# A nanobody on the helices of a DUF4142 protein

The starting design is a nanobody modelled against a largely helical surface of a DUF4142 domain-containing protein from Paucibacter aquatile. Structures and effects on binding here all come from computation, not experiment.

Target: MLLRHLAALSSLAWALSSAASESVSGVAPQAIECARAKYQRHVRAQQQWQHGLAALIVRTDGQYKDLAAEQLRQQLRNIEINQLVVEHLLNRKTAVLMLDARPTNEWPDLLDRKEQAALLASSSRYAELSAQSRAERQAAASAGRSSNSEALGALVRGFSTTSPAYQALLAELSATLAELRQPGCAWQNPRR

Starting nanobody: QVQLVESGGGSVQAGGSLRLSCAASGYTRIIKIMGWFRQAPGKEREGVAALYTSDGTTYYADSVKGRFTVSLDNAKNTVYLQMNSLKPEDTALYYCAASRSNNWWVLSPEQYDYWGQGTQVTVSA

Modelled complex:
């Protein structure tokens, strides 16, 4: 261990290295829990949005009941997949610095190929949900449901100008996401 | 960020063929779906074809099924639209699009995050 009187040699910065690790280099312990709580709120808001949208579709035109149920299941699965991705990233301490700088809807995008392989190997739930998504895409493609998808898409596009209920659902989601966009979970780390 | 650049548009007689290309660059590993859309004057933008990047599953609008083929070259991050047996009603500005999200509404433009500037296809009678 170098001596404390390295002051004349700018050694304060160097004294570090390994030894200065705990107090100056780490991610604040509460930063990880803050980010986890923030993403749990994101997940809840996305789930509420998807349930509300599906109910509005069925209420507006019951011929889409089965397609709306299929879309709801797929979107809820995508939300769970994204939650597993983000939880995996949060277990990598350095990811909090990158995540807190971004809107919560972008957090899953930080999963790179290496981390995806690690997640696939370590989480049977992630592997299962990913396989279900692939199987459902293949089934839908084989069934030729693209024309029904187009009609349902057109219905939903019309809601933005015709449905006060849709506008209320969207405003609620947008307000929650705007609150979650505020940085503050990584306040113990250097700013970029 | 992801950038998309289309090419291959032009003019052709009815019954002819064209091949559109869309080169993706930037942070392309986040792309889950590549799509082709078109917009004729006075009409809404409509989905033409789409492809899942993970397994190559493809979708087509009923109006182009059997005539158009979408494909992906992963090494070049380039998606293609082979358009055969072209009709005058295929005349439109064609857009390449990419989505960060897995969903099955792949012919709905609202599901796409990144867009090219478009390439014109004109099919004369």

Numbering is sequential along each chain, not by an antibody scheme. The binder's CDR1 lies near target D109, while CDR2 surrounds target R137. In CDR3, R100 and E110 form salt bridges with target D109 and R157, and W104 and W105 lie against target residues including Q71, Q74 and L152. Each trial mutates the current lead, initially this design, and is compared with it.

## CDR3 and the neighbouring loops

Trial 1, Y52F+W104M+L107Y, is predicted to improve binding and becomes the current lead. Binder F52 keeps the contact with target R137 without a hydroxyl. M104 retains only target Q74 from the tryptophan's broad footprint, while Y107 settles against target S146 and E150, which leucine hardly reached. That added surface may explain the gain.

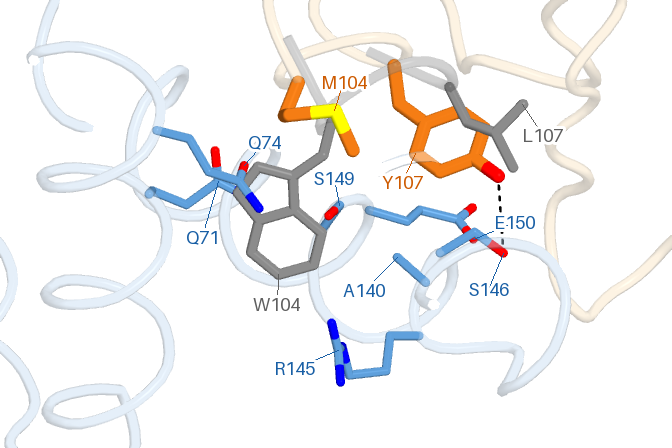
W104M and L107Y near target Q71, Q74, S146 and E150, with old side chains gray, new ones orange and target residues blue. These views use one predicted model apiece and draw its polar contacts as dashes; the text goes by what most predictions agree on, which may be fewer bonds.

With F52M+N102Q+Y107L, trial 2, predicted affinity decreases sharply, and the complex cannot be modelled reliably. The mutations remove the rings resting on target R137, S146 and E150, and lengthen a CDR3 residue whose backbone bonded to target N78.

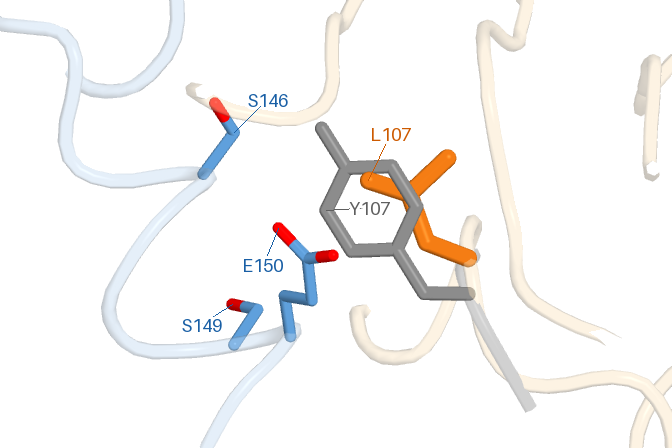
Y107L, superimposed on the earlier pose, beside target S146, S149 and E150.

Trial 3, R29K+F52W+R100E, is a far poorer predicted binder, with an uncertain placement. Binder R29 only grazed the target, but R100 paired with target D109, which a glutamate would be expected to repel. The bulkier W52 may also fit badly.

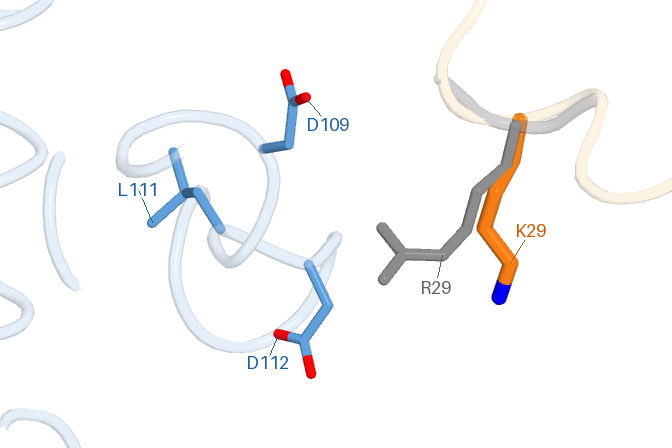
R29K, overlaid on the earlier pose, near target D109, L111 and D112.

In trial 4, N103Y+E110S, the modelled interaction gets weaker. Binder Y103 gains a hydrogen bond to target Q74 and contact with R137, whereas the short S110 nearly loses target R157. These contacts do not settle which mutation is responsible.

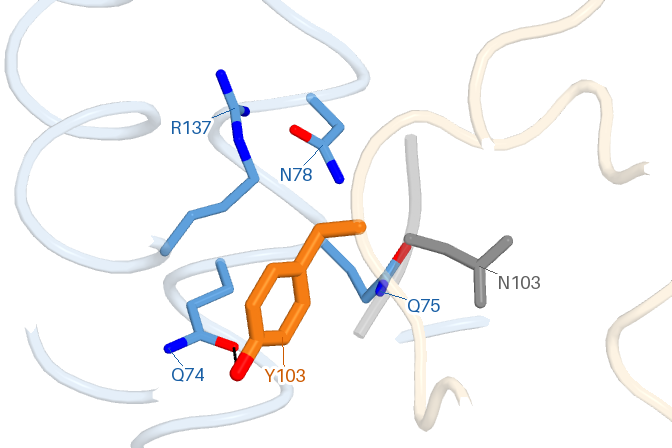
N103Y among target Q74, Q75, N78 and R137.

Predicted binding is also reduced by I33T+M104W+Y107L in trial 5. Binder position 33 has no lasting target contact either way. W104 touches more of the target than methionine did, yet L107 keeps only E150 and gives up S146. A wider footprint at one position does not guarantee a better design.

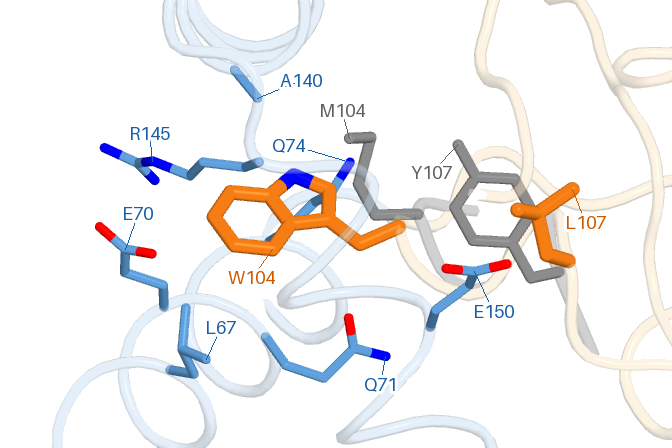
M104W and Y107L with target E70, Q74, A140, R145 and E150.

## CDR2 and the helix bearing target R137

Trial 6, S54P+D55N+R100L, is predicted to impair binding severely and leaves no dependable pose. It removes the binder hydroxyl and carboxylate that held target R137, along with the positive charge paired with target D109.

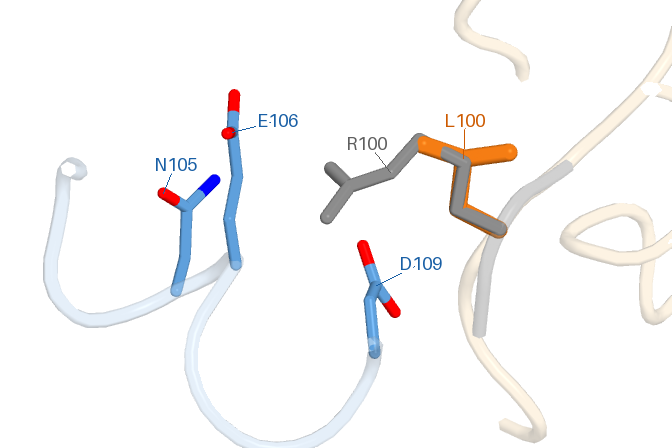
R100L, placed on the earlier pose, facing target N105, E106 and D109.

For D55K+Y107S in trial 7, predicted affinity falls steeply, again without a trustworthy model. Lysine puts a positive charge where aspartate paired with target R137, plausibly causing repulsion, and serine removes the ring that covered target S146 and E150.

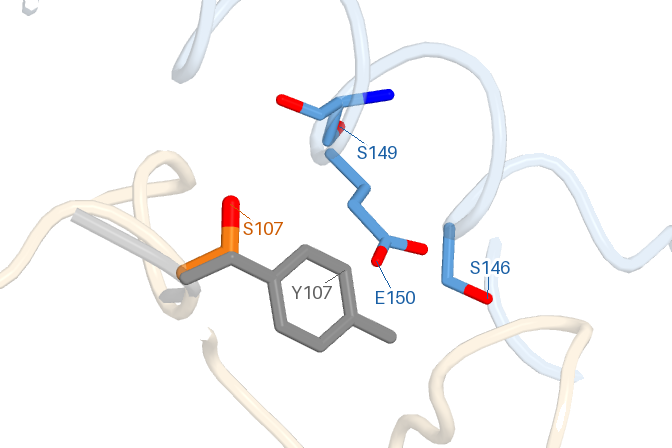
Y107S, superimposed on the earlier pose, near target S146, S149 and E150.

Trial 8, T57I+T58A+E110S, makes the modelled interaction much stronger and is the new current lead. Binder I57 adds target R134 to its contacts with R137 and Q138, probably because isoleucine suits the hydrocarbon stems of these long side chains. A58 remains peripheral, and S110 rests on target R157.

The pose also shifts. Binder K32 and D55 gain salt bridges to target D109 and R134, and Y107 reaches target R145, while S54 and N102 lose hydrogen bonds. The benefit may therefore be spread across the interface.

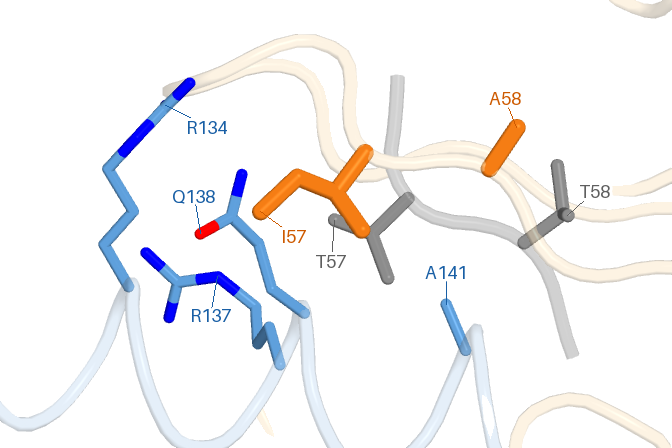
T57I and T58A alongside target R134, R137, Q138 and A141.

## The CDR3 tip and the flanking contacts

I30Y+M104H+W105D, trial 9, gives a much poorer predicted binder. Binder Y30 gains a hydrogen bond to target R102, and D105 a salt bridge to R145. However, H104 loses methionine's contact with target R137, and the tryptophan no longer covers L152, G153 and V156. Polar gains apparently cannot replace that nonpolar packing.

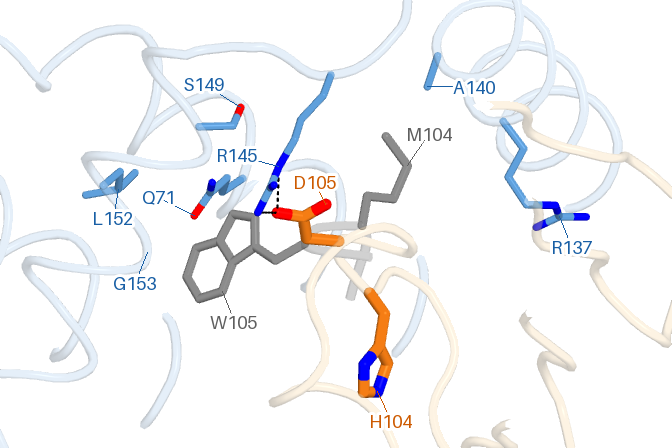
W105D and M104H near target R137, R145, L152 and G153.

Predicted affinity decreases in trial 10, A58Q+S110L. Both larger side chains keep essentially the old contacts, with target A141 and R157. Elsewhere, binder D55 loses its salt bridge to R134 and Y59 its packing against R137, suggesting an indirect cost.

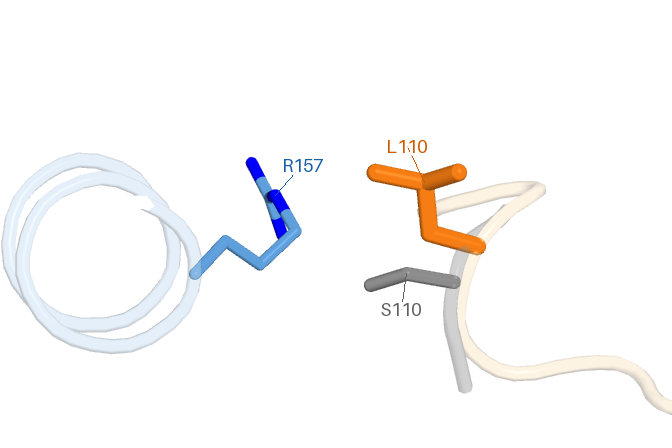
S110L next to target R157.

In trial 11, Y27H+Y59W+R100N, predicted binding is greatly reduced. Binder position 27 stays marginal, but N100 cannot keep arginine's salt bridge, by now with target E106. W59 touches only target A141, losing contact with A140 and R137, including the hydrogen bond to the R137 backbone. Tyrosine's shape and hydroxyl seem better matched here.

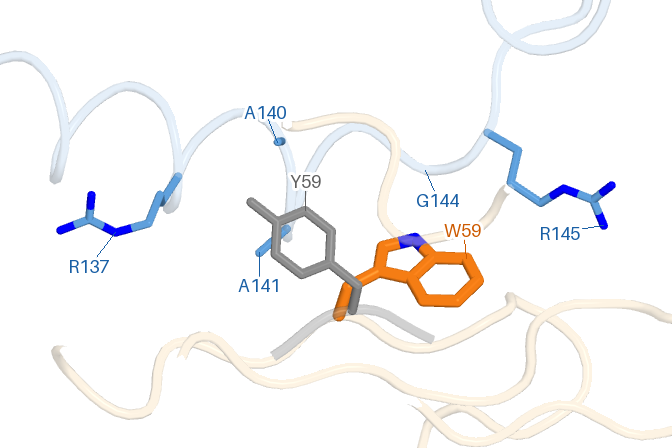
Y59W beside target R137, A140 and A141.

## CDR1 and the glutamine patch

Trial 12, I30S+N103Y, is a better predicted binder and takes over as the current lead. Binder Y103 lies against target Q71 and Q75, which asparagine only brushed, and hydrogen-bonds to Q50. S30 largely lets go of target D109, but binder Y27 and R29 now bond to it, perhaps given room by the smaller residue. These gains seem to outweigh losses elsewhere, including the salt bridge to target R134.

In trial 4, the same tyrosine faced target Q74 and R137 instead, so its value probably depends on the pose and the accompanying mutations.

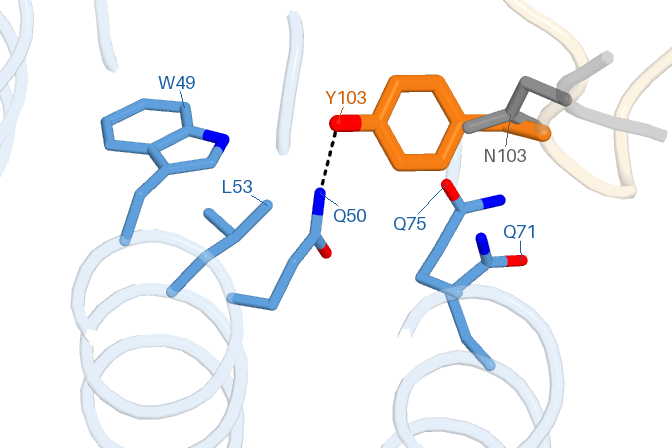
N103Y with target W49, Q50, L53, Q71 and Q75.

The modelled interaction gets far weaker with Y27L+F52W+Y103A in trial 13. Binder W52 still touches target R137, but L27 loses E106 and D109, and A103 loses Q50 and Q71. Each discarded tyrosine had supplied both a packing surface and a hydrogen bond.

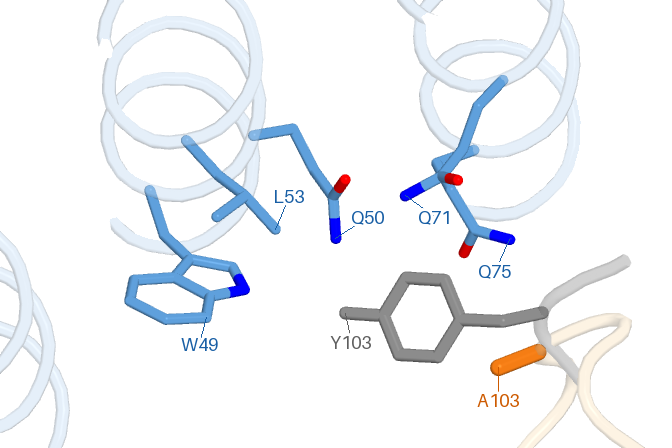
Y103A facing target Q50, Q71 and Q75.

Trial 14, Y27I+F52L+D55E, is predicted to impair binding heavily, and its pose is unresolved. Two binder rings, previously against target E106 and R137, become aliphatic. E55 keeps the negative charge, though its extra length may misplace it relative to target R137.

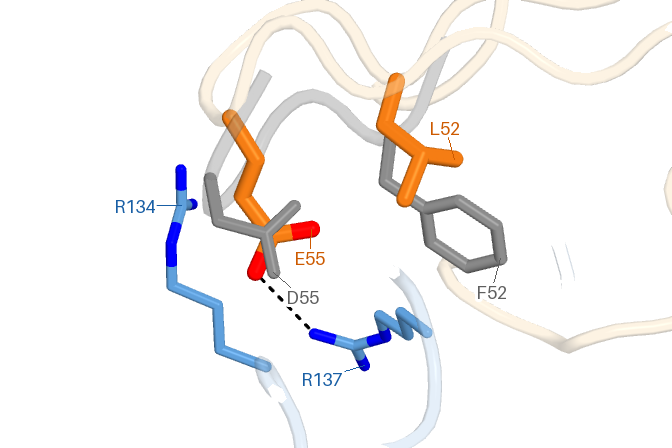
D55E and F52L, overlaid on the earlier pose, near target R134 and R137.

R29F+Y59H+Y107K, trial 15, brings a large drop in predicted affinity and no credible placement. All three loops change at residues that hydrogen-bonded to the target, at D109, R137 and E150 respectively. Lysine might also be repelled by target R145, where tyrosine lay comfortably.

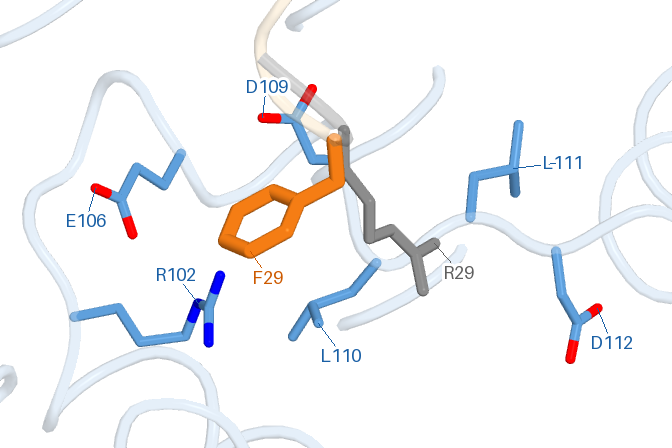
R29F, placed on the earlier pose, near target D109, L110 and L111.

In trial 16, Y27R+Y103W+Y107T, predicted binding is strongly reduced. Binder R27 brings its positive charge close to target R102. W103 reaches target W49 but forfeits the hydrogen bond to Q50, and T107 trades contacts with target R145 and E150 for a backbone bond to R157. Binder Y59 also loses its hold on target R137 and A140.

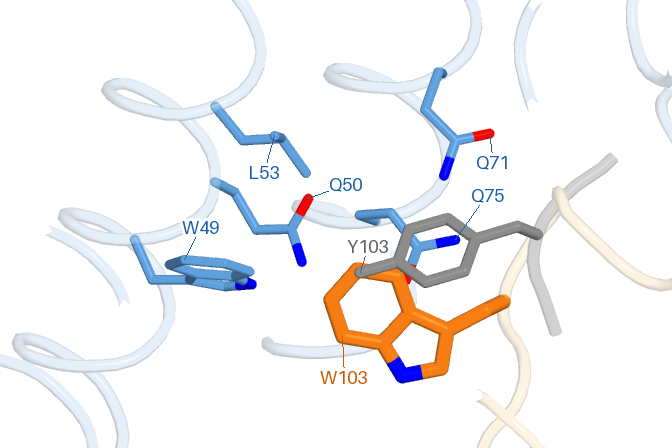
Y103W among target W49, Q50, Q71 and Q75.

## The whole interface

The best design comes from trial 12 and carries I30S+Y52F+T57I+T58A+N103Y+W104M+L107Y+E110S. It is a far better predicted binder than the start, with a confidently modelled interface.

Final nanobody: QVQLVESGGGSVQAGGSLRLSCAASGYTRSIKIMGWFRQAPGKEREGVAALFTSDGIAYYADSVKGRFTVSLDNAKNTVYLQMNSLKPEDTALYYCAASRSNYMWVYSPSQYDYWGQGTQVTVSA

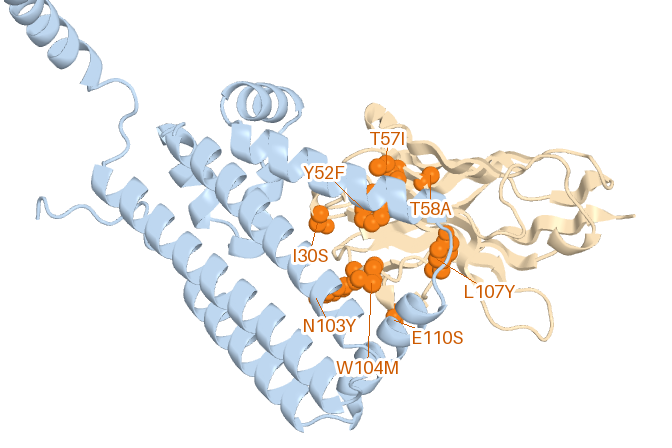
The final complex, with the target pale blue, the binder pale orange and side chains differing from the start as orange spheres.

Because every trial combines mutations, preferences at individual positions remain inferences. Around target R134 and R137, the predictions favor phenylalanine at binder position 52, a short acid at 55, a branched nonpolar residue at 57 and tyrosine at 59. Near target E106 and D109, they favor binder Y27, R29 and K32, with a small residue at 30.

In CDR3, they favor Y103 against the target's glutamines, flexible M104, large W105 over target L152 and V156, Y107 against target R145 and E150, and small S110 beside target R157. Binder R100 is worth keeping, since every variant replacing it fares badly, although it shows no contact in the final model.

The predictions argue against placing like charges together, stripping rings from binder positions 27, 103, 105 or 107, and enlarging 52, 59 or 103 to tryptophan. Above all, this target appears to favor aromatic faces laid on its long polar side chains, secured by nearby hydrogen bonds and complementary charges.